Engineer: The target is a putative DnaK suppressor protein from Pseudomonadota.

Target sequence: MDVTVFRKLILAEIAELEGLSKSSKSGRDPVTLDQQSVGRLSRMDAMQQQSMDLAREERRQQRLIILAAALQRIEADDYGYCLGCDEPIKPARLQIDPAVTTCVSCAV

Starting minibinder: GPEREVTIYSPDGKKLAQFKGKSVEEIIEKAKEVLAKNKKEKRINLVVNIDSEDREEFIEEAKKYLEEKNIQYGMIKPLLNEPYILIDLKKNN

A model of the two together, with the target as the first chain:
């Protein structure tokens, strides 16, 4: 399998996610709970925003780990096979998501 | 030394375990236990939360320990602009 295009896609997405984390750094700061002068509804909105920011960061980190693992499989000459059944993953599926680890049948 | 949070992921990003450890030895040995308990997994990714000033020393110690114990690994490197080190740990064949 020619992995050149998939390596480039993976590296580009890693770089993009690393840049996005840098630009969204302030959104991960804890919310102080001493904003009583603003009122309860405003405090609840701030806590909801913090929860959404933390969830967004967790998904970004999970994606980075998946991409780094896919890059490792490329470097180990072990890329493009389903981890569930060991059959080749269709190239069209890898073009959509080069970090996918399973074929359609094993992706339950 | 400081106690470090470690999260273990399967290659497809499934969280397998989370624990704390102080030393390279403690962290790697606990990760080996996780890999052994997950019999369908041939490798895992360790995500270790380490302050930026300590990462280089930790990476050097981890490589030394893994090589000394003949433990197979793929890569140990920092994630850019992240408070993490990624370790790709494999089962020995």
């Amino acid at each position: 399998m020619d992995v050149t295009v998939f390596r480039k896609l993976i590296l580009a997405e890693i770089a993009e996610l690393e840049g996005l984390s840098k630009s969204s750094k302030s959104g991960r700061d804890p919310v102080t709970l001493d904003q009583q002068s603003v009122g309860r509804l405003s405090r609840m909105d701030a806590m909801q925003q913090q929860s959404m920011d933390l969830a967004r960061e967790e998904r970004r980190q999970q994606r980075l780990i998946i991409l780094a693992a896919a890059l490792q499989r490329i470097e180990a000459d072990d890329y493009g096979y389903c981890l569930g059944c060991d059959e080749p993953i269709k190239p069209a599926r890898l073009q959509i998501d080069p970090a996918v680890t399973t074929c359609v049948s094993c992706a339950v | 030394g400081p106690e470090r949070e470690v999260t273990i992921y399967s290659p497809d990003g499934k969280k397998l375990a989370q624990f704390k450890g102080k030393s390279v030895e403690e962290i790697i040995e606990k990760a080996k236990e996780v890999l052994a308990k997950n019999k369908k997994e041939k490798r895992i990714n360790l995500v270790v939360n380490i302050d930026s000033e300590d990462r280089e020393e930790f990476i050097e110690e981890a490589k030394k320990y893994l090589e000394e114990k003949n433990i197979q690994y793929g890569m140990i490197k920092p994630l850019l602009n992240e408070p993490y080190i990624l370790i790709d740990l494999k089962k020995n064949n």

Analyst: All structures and binding effects here are computed, not measured.

Engineer: In predicted binding, is p.Leu79Phe/p.Glu82Arg an improvement or a regression over the starting design?

Analyst: An improvement, so it becomes the reference for the next step. In this binder loop, Leu79 only grazes target Glu18, whereas Phe79 rests against target Leu64, Ile65 and Ala68. Binder Glu82 hydrogen-bonds to target Ser21 but sits near the like-charged Glu57; Arg82 makes a salt bridge with that glutamate. Both the packing and the charge reversal plausibly help.

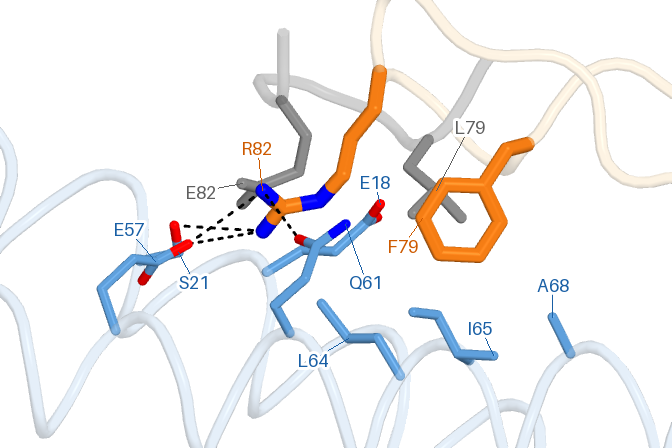
p.Leu79Phe/p.Glu82Arg near target Glu57, Leu64, Ile65 and Ala68, with old side chains gray, new ones orange and target residues blue. Here and below, any dashes link polar atoms that lie close in one sampled model; the description keeps to bonds found in a majority of the models.

Engineer: Is modelled binding increased, decreased or unchanged by p.Asp88His?

Analyst: Decreased, so the reference stays. On the binder's fifth strand, His88 lies against target Gln72, which Asp88 hardly reaches, but binder Leu86 loses its contact with that glutamine. The ring may be displacing a more useful contact.

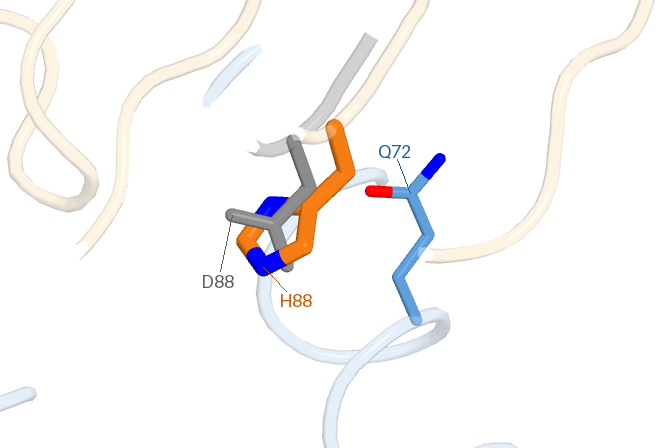
p.Asp88His beside target Gln72.

Engineer: Is predicted binding worse or better with p.Lys42Tyr/p.Leu80Asn?

Analyst: Worse, and both loop replacements are dropped. Binder Lys42 hydrogen-bonds to the backbone of target Leu83 and pairs with target Asp86; tyrosine trades those bonds for packing against target Leu83 and Gly84. Binder Leu80 touches target Ile14 and Leu64, while the polar asparagine finds no lasting partner. Either loss could outweigh the gains elsewhere, including a salt bridge from binder Lys15 to target Glu58.

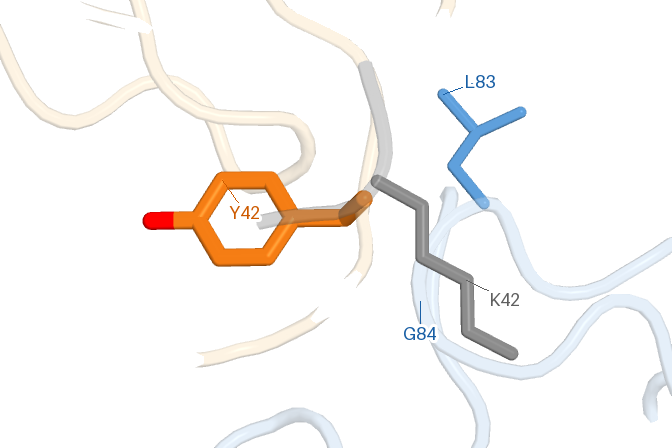
p.Lys42Tyr near target Leu83 and Gly84, with the old binder overlaid on the new pose.

Engineer: How would you describe the predicted impact of p.Phe79Thr/p.Asn81Tyr?

Analyst: Negative, most likely, so neither is kept. The variant cannot be placed reliably on the target, leaving its contacts unknown. In the reference loop, Asn81 only brushes target Glu18, while Phe79 covers a hydrophobic patch. Small, polar threonine may cover it poorly, though the tyrosine could also contribute.

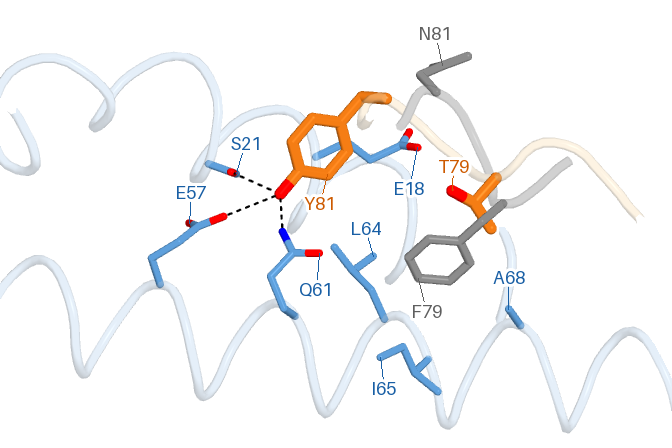
p.Phe79Thr/p.Asn81Tyr with target Glu18, Leu64, Ile65 and Ala68.

Engineer: Is p.Phe79Ile/p.Leu86Ile expected to increase affinity?

Analyst: No; a decrease is expected, and the reference stands. Binder Ile79 reaches target Ile14 and Ala68 but gives up Leu64 and Ile65. On the fifth strand, Leu86 sits against target Ala68 and Gln72, whereas Ile86 only skims Ile65 and Ala68. Both replacements stay hydrophobic, which suggests that shape matters too.

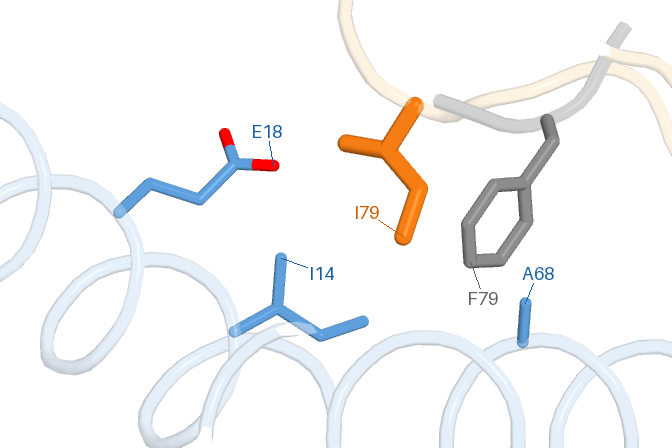
p.Phe79Ile near target Ile14, Glu18 and Ala68, with the old binder overlaid on the new pose.

Engineer: Is p.Asn45Leu/p.Arg82Thr a predicted improvement or a regression?

Analyst: A regression, so the pair is discarded. On the binder's third strand, Leu45 settles against target Ala69, which Asn45 scarcely meets. In the loop, however, Thr82 loses the salt bridge to target Glu57. That loss may cost more than the new packing returns.

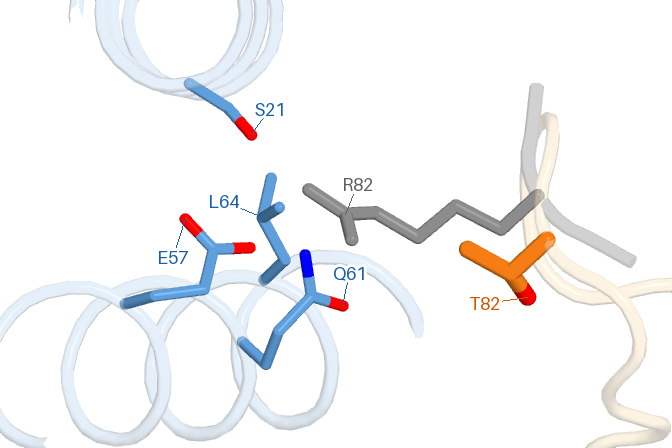
p.Arg82Thr with target Ser21, Glu57, Gln61 and Leu64.

Engineer: How would you classify the effect of p.Met75Phe on computed binding?

Analyst: Increased, making this the reference. On the fourth strand, Met75 contacts target Gln72 and Glu75; Phe75 contacts target Ala69 and Gln72. The flat ring probably fits this stretch of helix better. Binder Lys42 also gains a hydrogen bond to the backbone of target Gly84, although binder Lys77 loses its salt bridge to target Glu75.

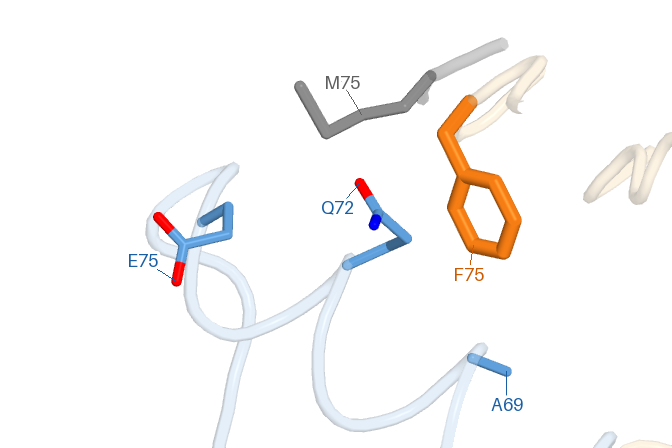
p.Met75Phe beside target Ala69, Gln72 and Glu75.

Engineer: With p.Asn45Leu/p.Tyr84His, is modelled binding worse or better?

Analyst: Better, and both are carried forward. Binder Leu45 again turns a marginal contact with target Ala69 into packing. On the fifth strand, Tyr84 only grazes target Gln61, and histidine has no stable partner. Leucine against alanine is a plausible source of the gain, but neither replacement is tested alone.

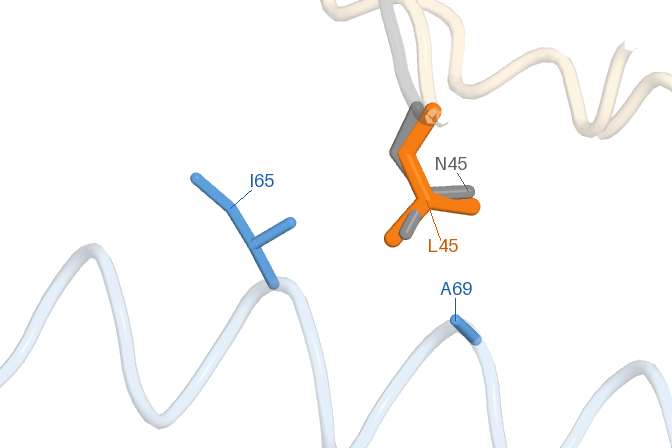
p.Asn45Leu beside target Ile65 and Ala69.

Engineer: What impact is predicted for p.Lys77Arg/p.Phe79Val/p.Leu86Val?

Analyst: Strongly negative, most likely; the reference is retained. No trustworthy pose emerges for the variant. In the reference, loop residue Lys77 leans on target Gln72, Phe79 covers its hydrophobic patch, and strand residue Leu86 meets target Ala68 and Ala69. The shorter valines may leave these surfaces uncovered, but the three effects cannot be separated.

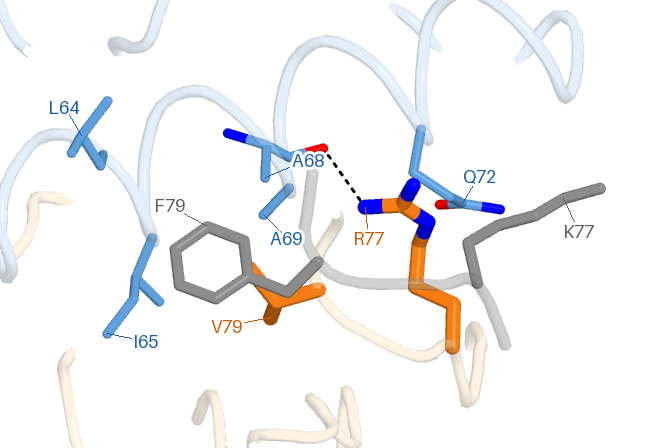
p.Lys77Arg/p.Phe79Val with target Leu64, Ile65, Ala68 and Gln72.

Engineer: Should we expect higher affinity from p.Ala62Ser?

Analyst: No; essentially no change is expected, and the reference keeps alanine. The position is in the binder's second helix, where neither side chain makes a lasting contact with the target.

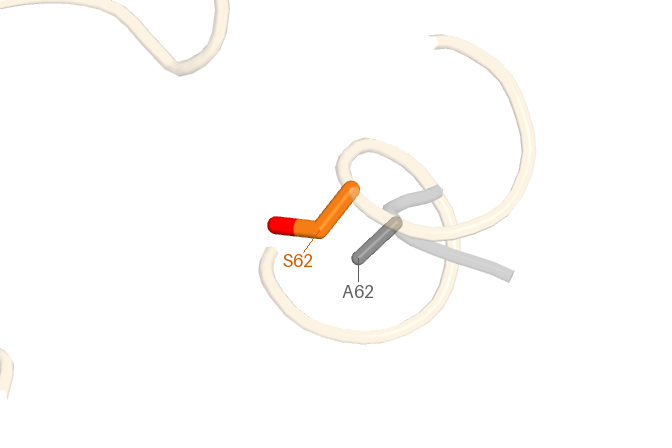
p.Ala62Ser, with no target residue close enough to draw.

Engineer: Is p.Leu45Phe/p.Phe75Ala/p.Leu80Glu an improvement or a regression in predicted binding?

Analyst: A large regression, so none is adopted. On the strands, Phe45 extends beyond target Ala69 to Ile65, Ile66 and Leu83, but Ala75 loses target Ala69 and hardly reaches Gln72. In the loop, Glu80 gives up leucine's contact with target Ile14. The binder shifts, and its Pro11 leaves target Leu83. Broader packing at one position apparently cannot offset the rest.

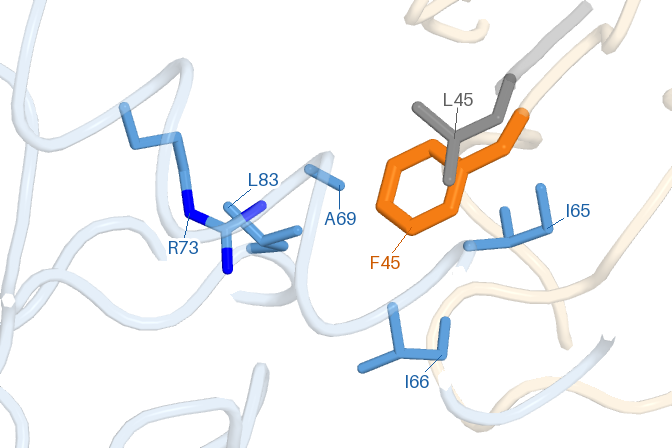
p.Leu45Phe among target Ile65, Ile66, Ala69 and Leu83.

Engineer: Does p.Phe79Asp leave computed binding increased, decreased or unchanged?

Analyst: Decreased, so phenylalanine stays. Its loop contacts with target Leu64, Ile65 and Ala68 shrink to a faint touch on Ala68, and binder Leu80 comes away from target Ile14. This step isolates position 79, and suggests that a short, charged side chain suits the hydrophobic patch poorly.

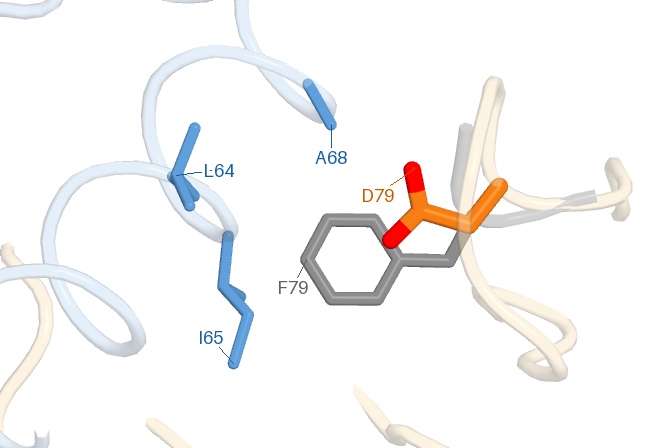
p.Phe79Asp beside target Leu64, Ile65 and Ala68.

Engineer: Is binding predicted to be worse or better with p.Leu80Phe/p.Lys90Arg?

Analyst: Worse, and the reference holds. In the loop, Phe80 keeps target Ile14 and adds Ala68. On the fifth strand, Arg90 forms a salt bridge with target Asp78, where Lys90 has no regular partner. Binder Arg82 loses a hydrogen bond to target Gln61, but overall the contacts do not explain the decline.

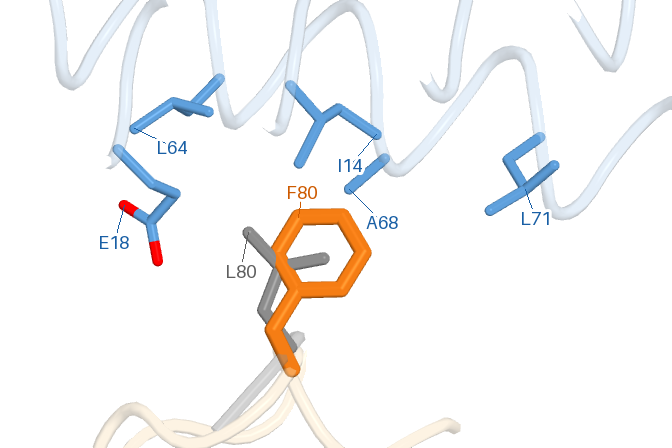
p.Leu80Phe with target Ile14, Leu64, Ala68 and Leu71.

Engineer: How would you describe the modelled impact of p.Phe75Lys/p.Leu86Tyr?

Analyst: Strongly negative, most likely, so both are set aside. In the reference, these neighboring strands present Phe75 to target Ala69 and Gln72, and Leu86 to target Ala68 and Ala69. The variant's placement is too uncertain to give contacts. Added charge, added bulk or both may disrupt the fit over those alanines.

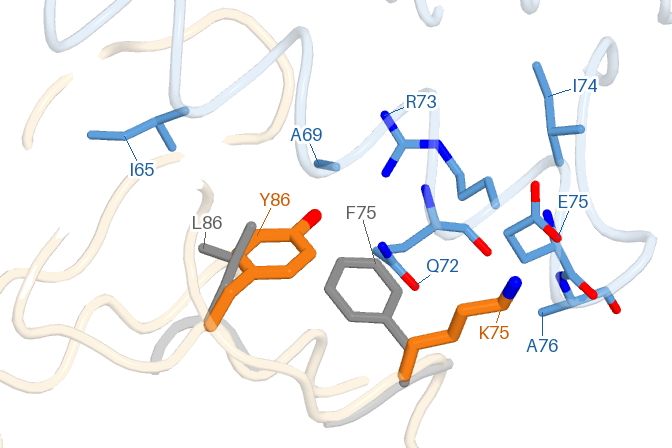
p.Phe75Lys/p.Leu86Tyr overlaid on the earlier pose, near target Ile65, Ala69 and Gln72.

Engineer: Is p.Lys42Arg/p.Arg43Met/p.Asp88Gln expected to raise affinity?

Analyst: Yes, an increase is expected, and this becomes the reference. Loop residue Arg42 rests on target Leu83, replacing lysine's bond to the Gly84 backbone. On the third strand, Met43 keeps arginine's packing against target Leu83 without putting a positive charge near target Arg73. Binder Asp88 scarcely meets Arg73, whereas Gln88 hydrogen-bonds to it and to the backbone of target Ala69, lying against both.

The pose also moves. Binder Leu45 reaches target Ile66, and the backbones of binder Gly74 and Phe79 bond to target Gln72 and Gln61 respectively, while binder Phe75 and Lys77 lose their packing. Less repulsion and new hydrogen bonds may both help, but no single replacement can be credited.

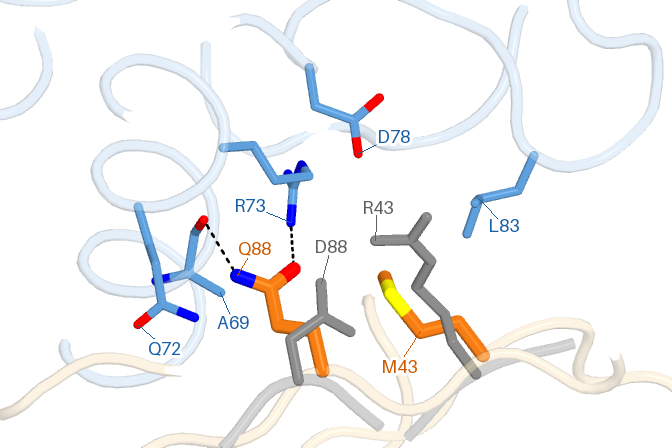
p.Arg43Met/p.Asp88Gln with target Ala69, Arg73, Asp78 and Leu83.

Engineer: Is p.Glu41Phe/p.Leu45Pro a computed improvement or a regression?

Analyst: A large regression; neither is kept. In a binder loop, Phe41 reaches target Leu83 and Thr102, where glutamate has no stable contact. Binder Pro45 touches target Ile65 instead of Ile66 and Ala69, the pose shifts, and the backbone bonds from binder Gly74 and Phe79 disappear. Proline lacks a backbone amide hydrogen and may distort the third strand, though its effect is not isolated.

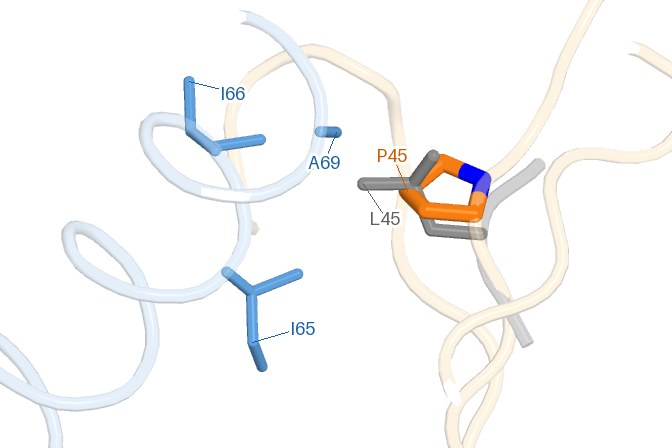
p.Leu45Pro beside target Ile65, Ile66 and Ala69.

Engineer: Is predicted binding increased, decreased or unchanged with p.Gln72Glu?

Analyst: Decreased, so glutamine remains. The binder's loop residue Gln72 hydrogen-bonds to the backbone of the target's own Gln72. Glutamate loses that contact, perhaps because it cannot donate a hydrogen bond. The binder moves, regaining packing through Phe75 and Lys77 but losing the backbone bonds from Gly74 and Phe79.

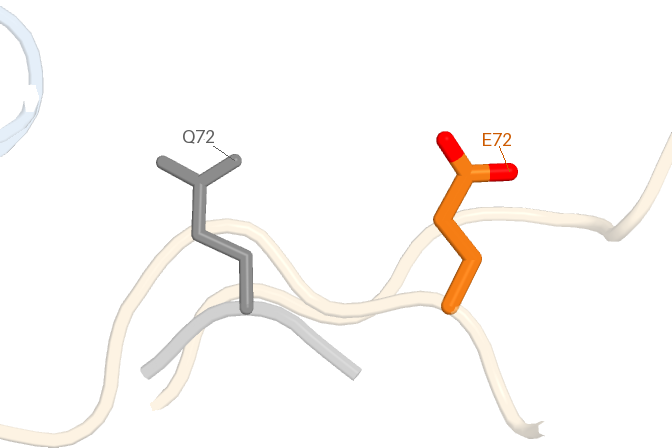
p.Gln72Glu with the old binder overlaid on the new pose and no target residue close enough to draw.

Engineer: Which design is best overall?

Analyst: The one carrying p.Lys42Arg/p.Arg43Met/p.Asn45Leu/p.Met75Phe/p.Leu79Phe/p.Glu82Arg/p.Tyr84His/p.Asp88Gln. It is predicted to bind far better than the start, and its interface is modelled with confidence.

Final sequence: GPEREVTIYSPDGKKLAQFKGKSVEEIIEKAKEVLAKNKKERMILLVVNIDSEDREEFIEEAKKYLEEKNIQYGFIKPFLNRPHILIQLKKNN

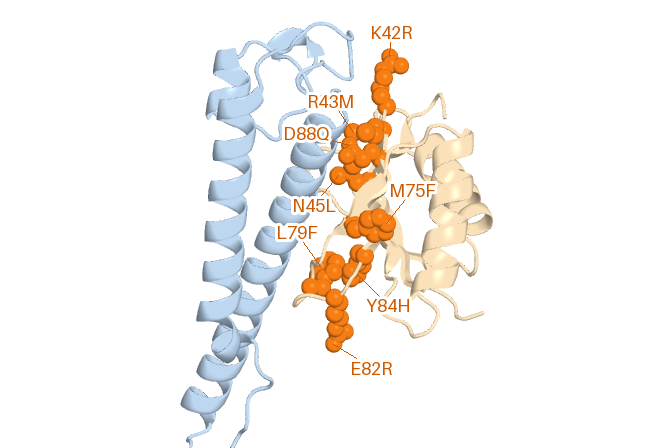
The final complex, with the target pale blue, the binder pale orange and side chains that differ from the start as orange spheres.

Engineer: What does this target want from a binder?

Analyst: The predictions favor hydrophobic cover over the target helix bearing Ile65, Ile66, Ala68 and Ala69, supplied by binder Tyr9, Leu45, Val47 and Leu86. Binder Pro11, Arg42 and Met43 gather around target Leu83. Phenylalanine is favored at binder positions 75 and 79, although in the final pose Phe75 loses its packing and Phe79 lies on target Gln61.

They also favor matched polar partners: binder Gln88 and an uncharged residue 43 near target Arg73, binder Lys90 opposite target Asp78, and hydrogen bonds to target Gln72 from binder Gln72 and the backbones of Gly74 and Leu86.

Single replacements argue against glutamate at binder position 72, aspartate at 79 and histidine at 88. Combined replacements argue, less directly, against proline at 45, alanine or lysine at 75, smaller side chains at 79, and replacing the leucines at 80 and 86.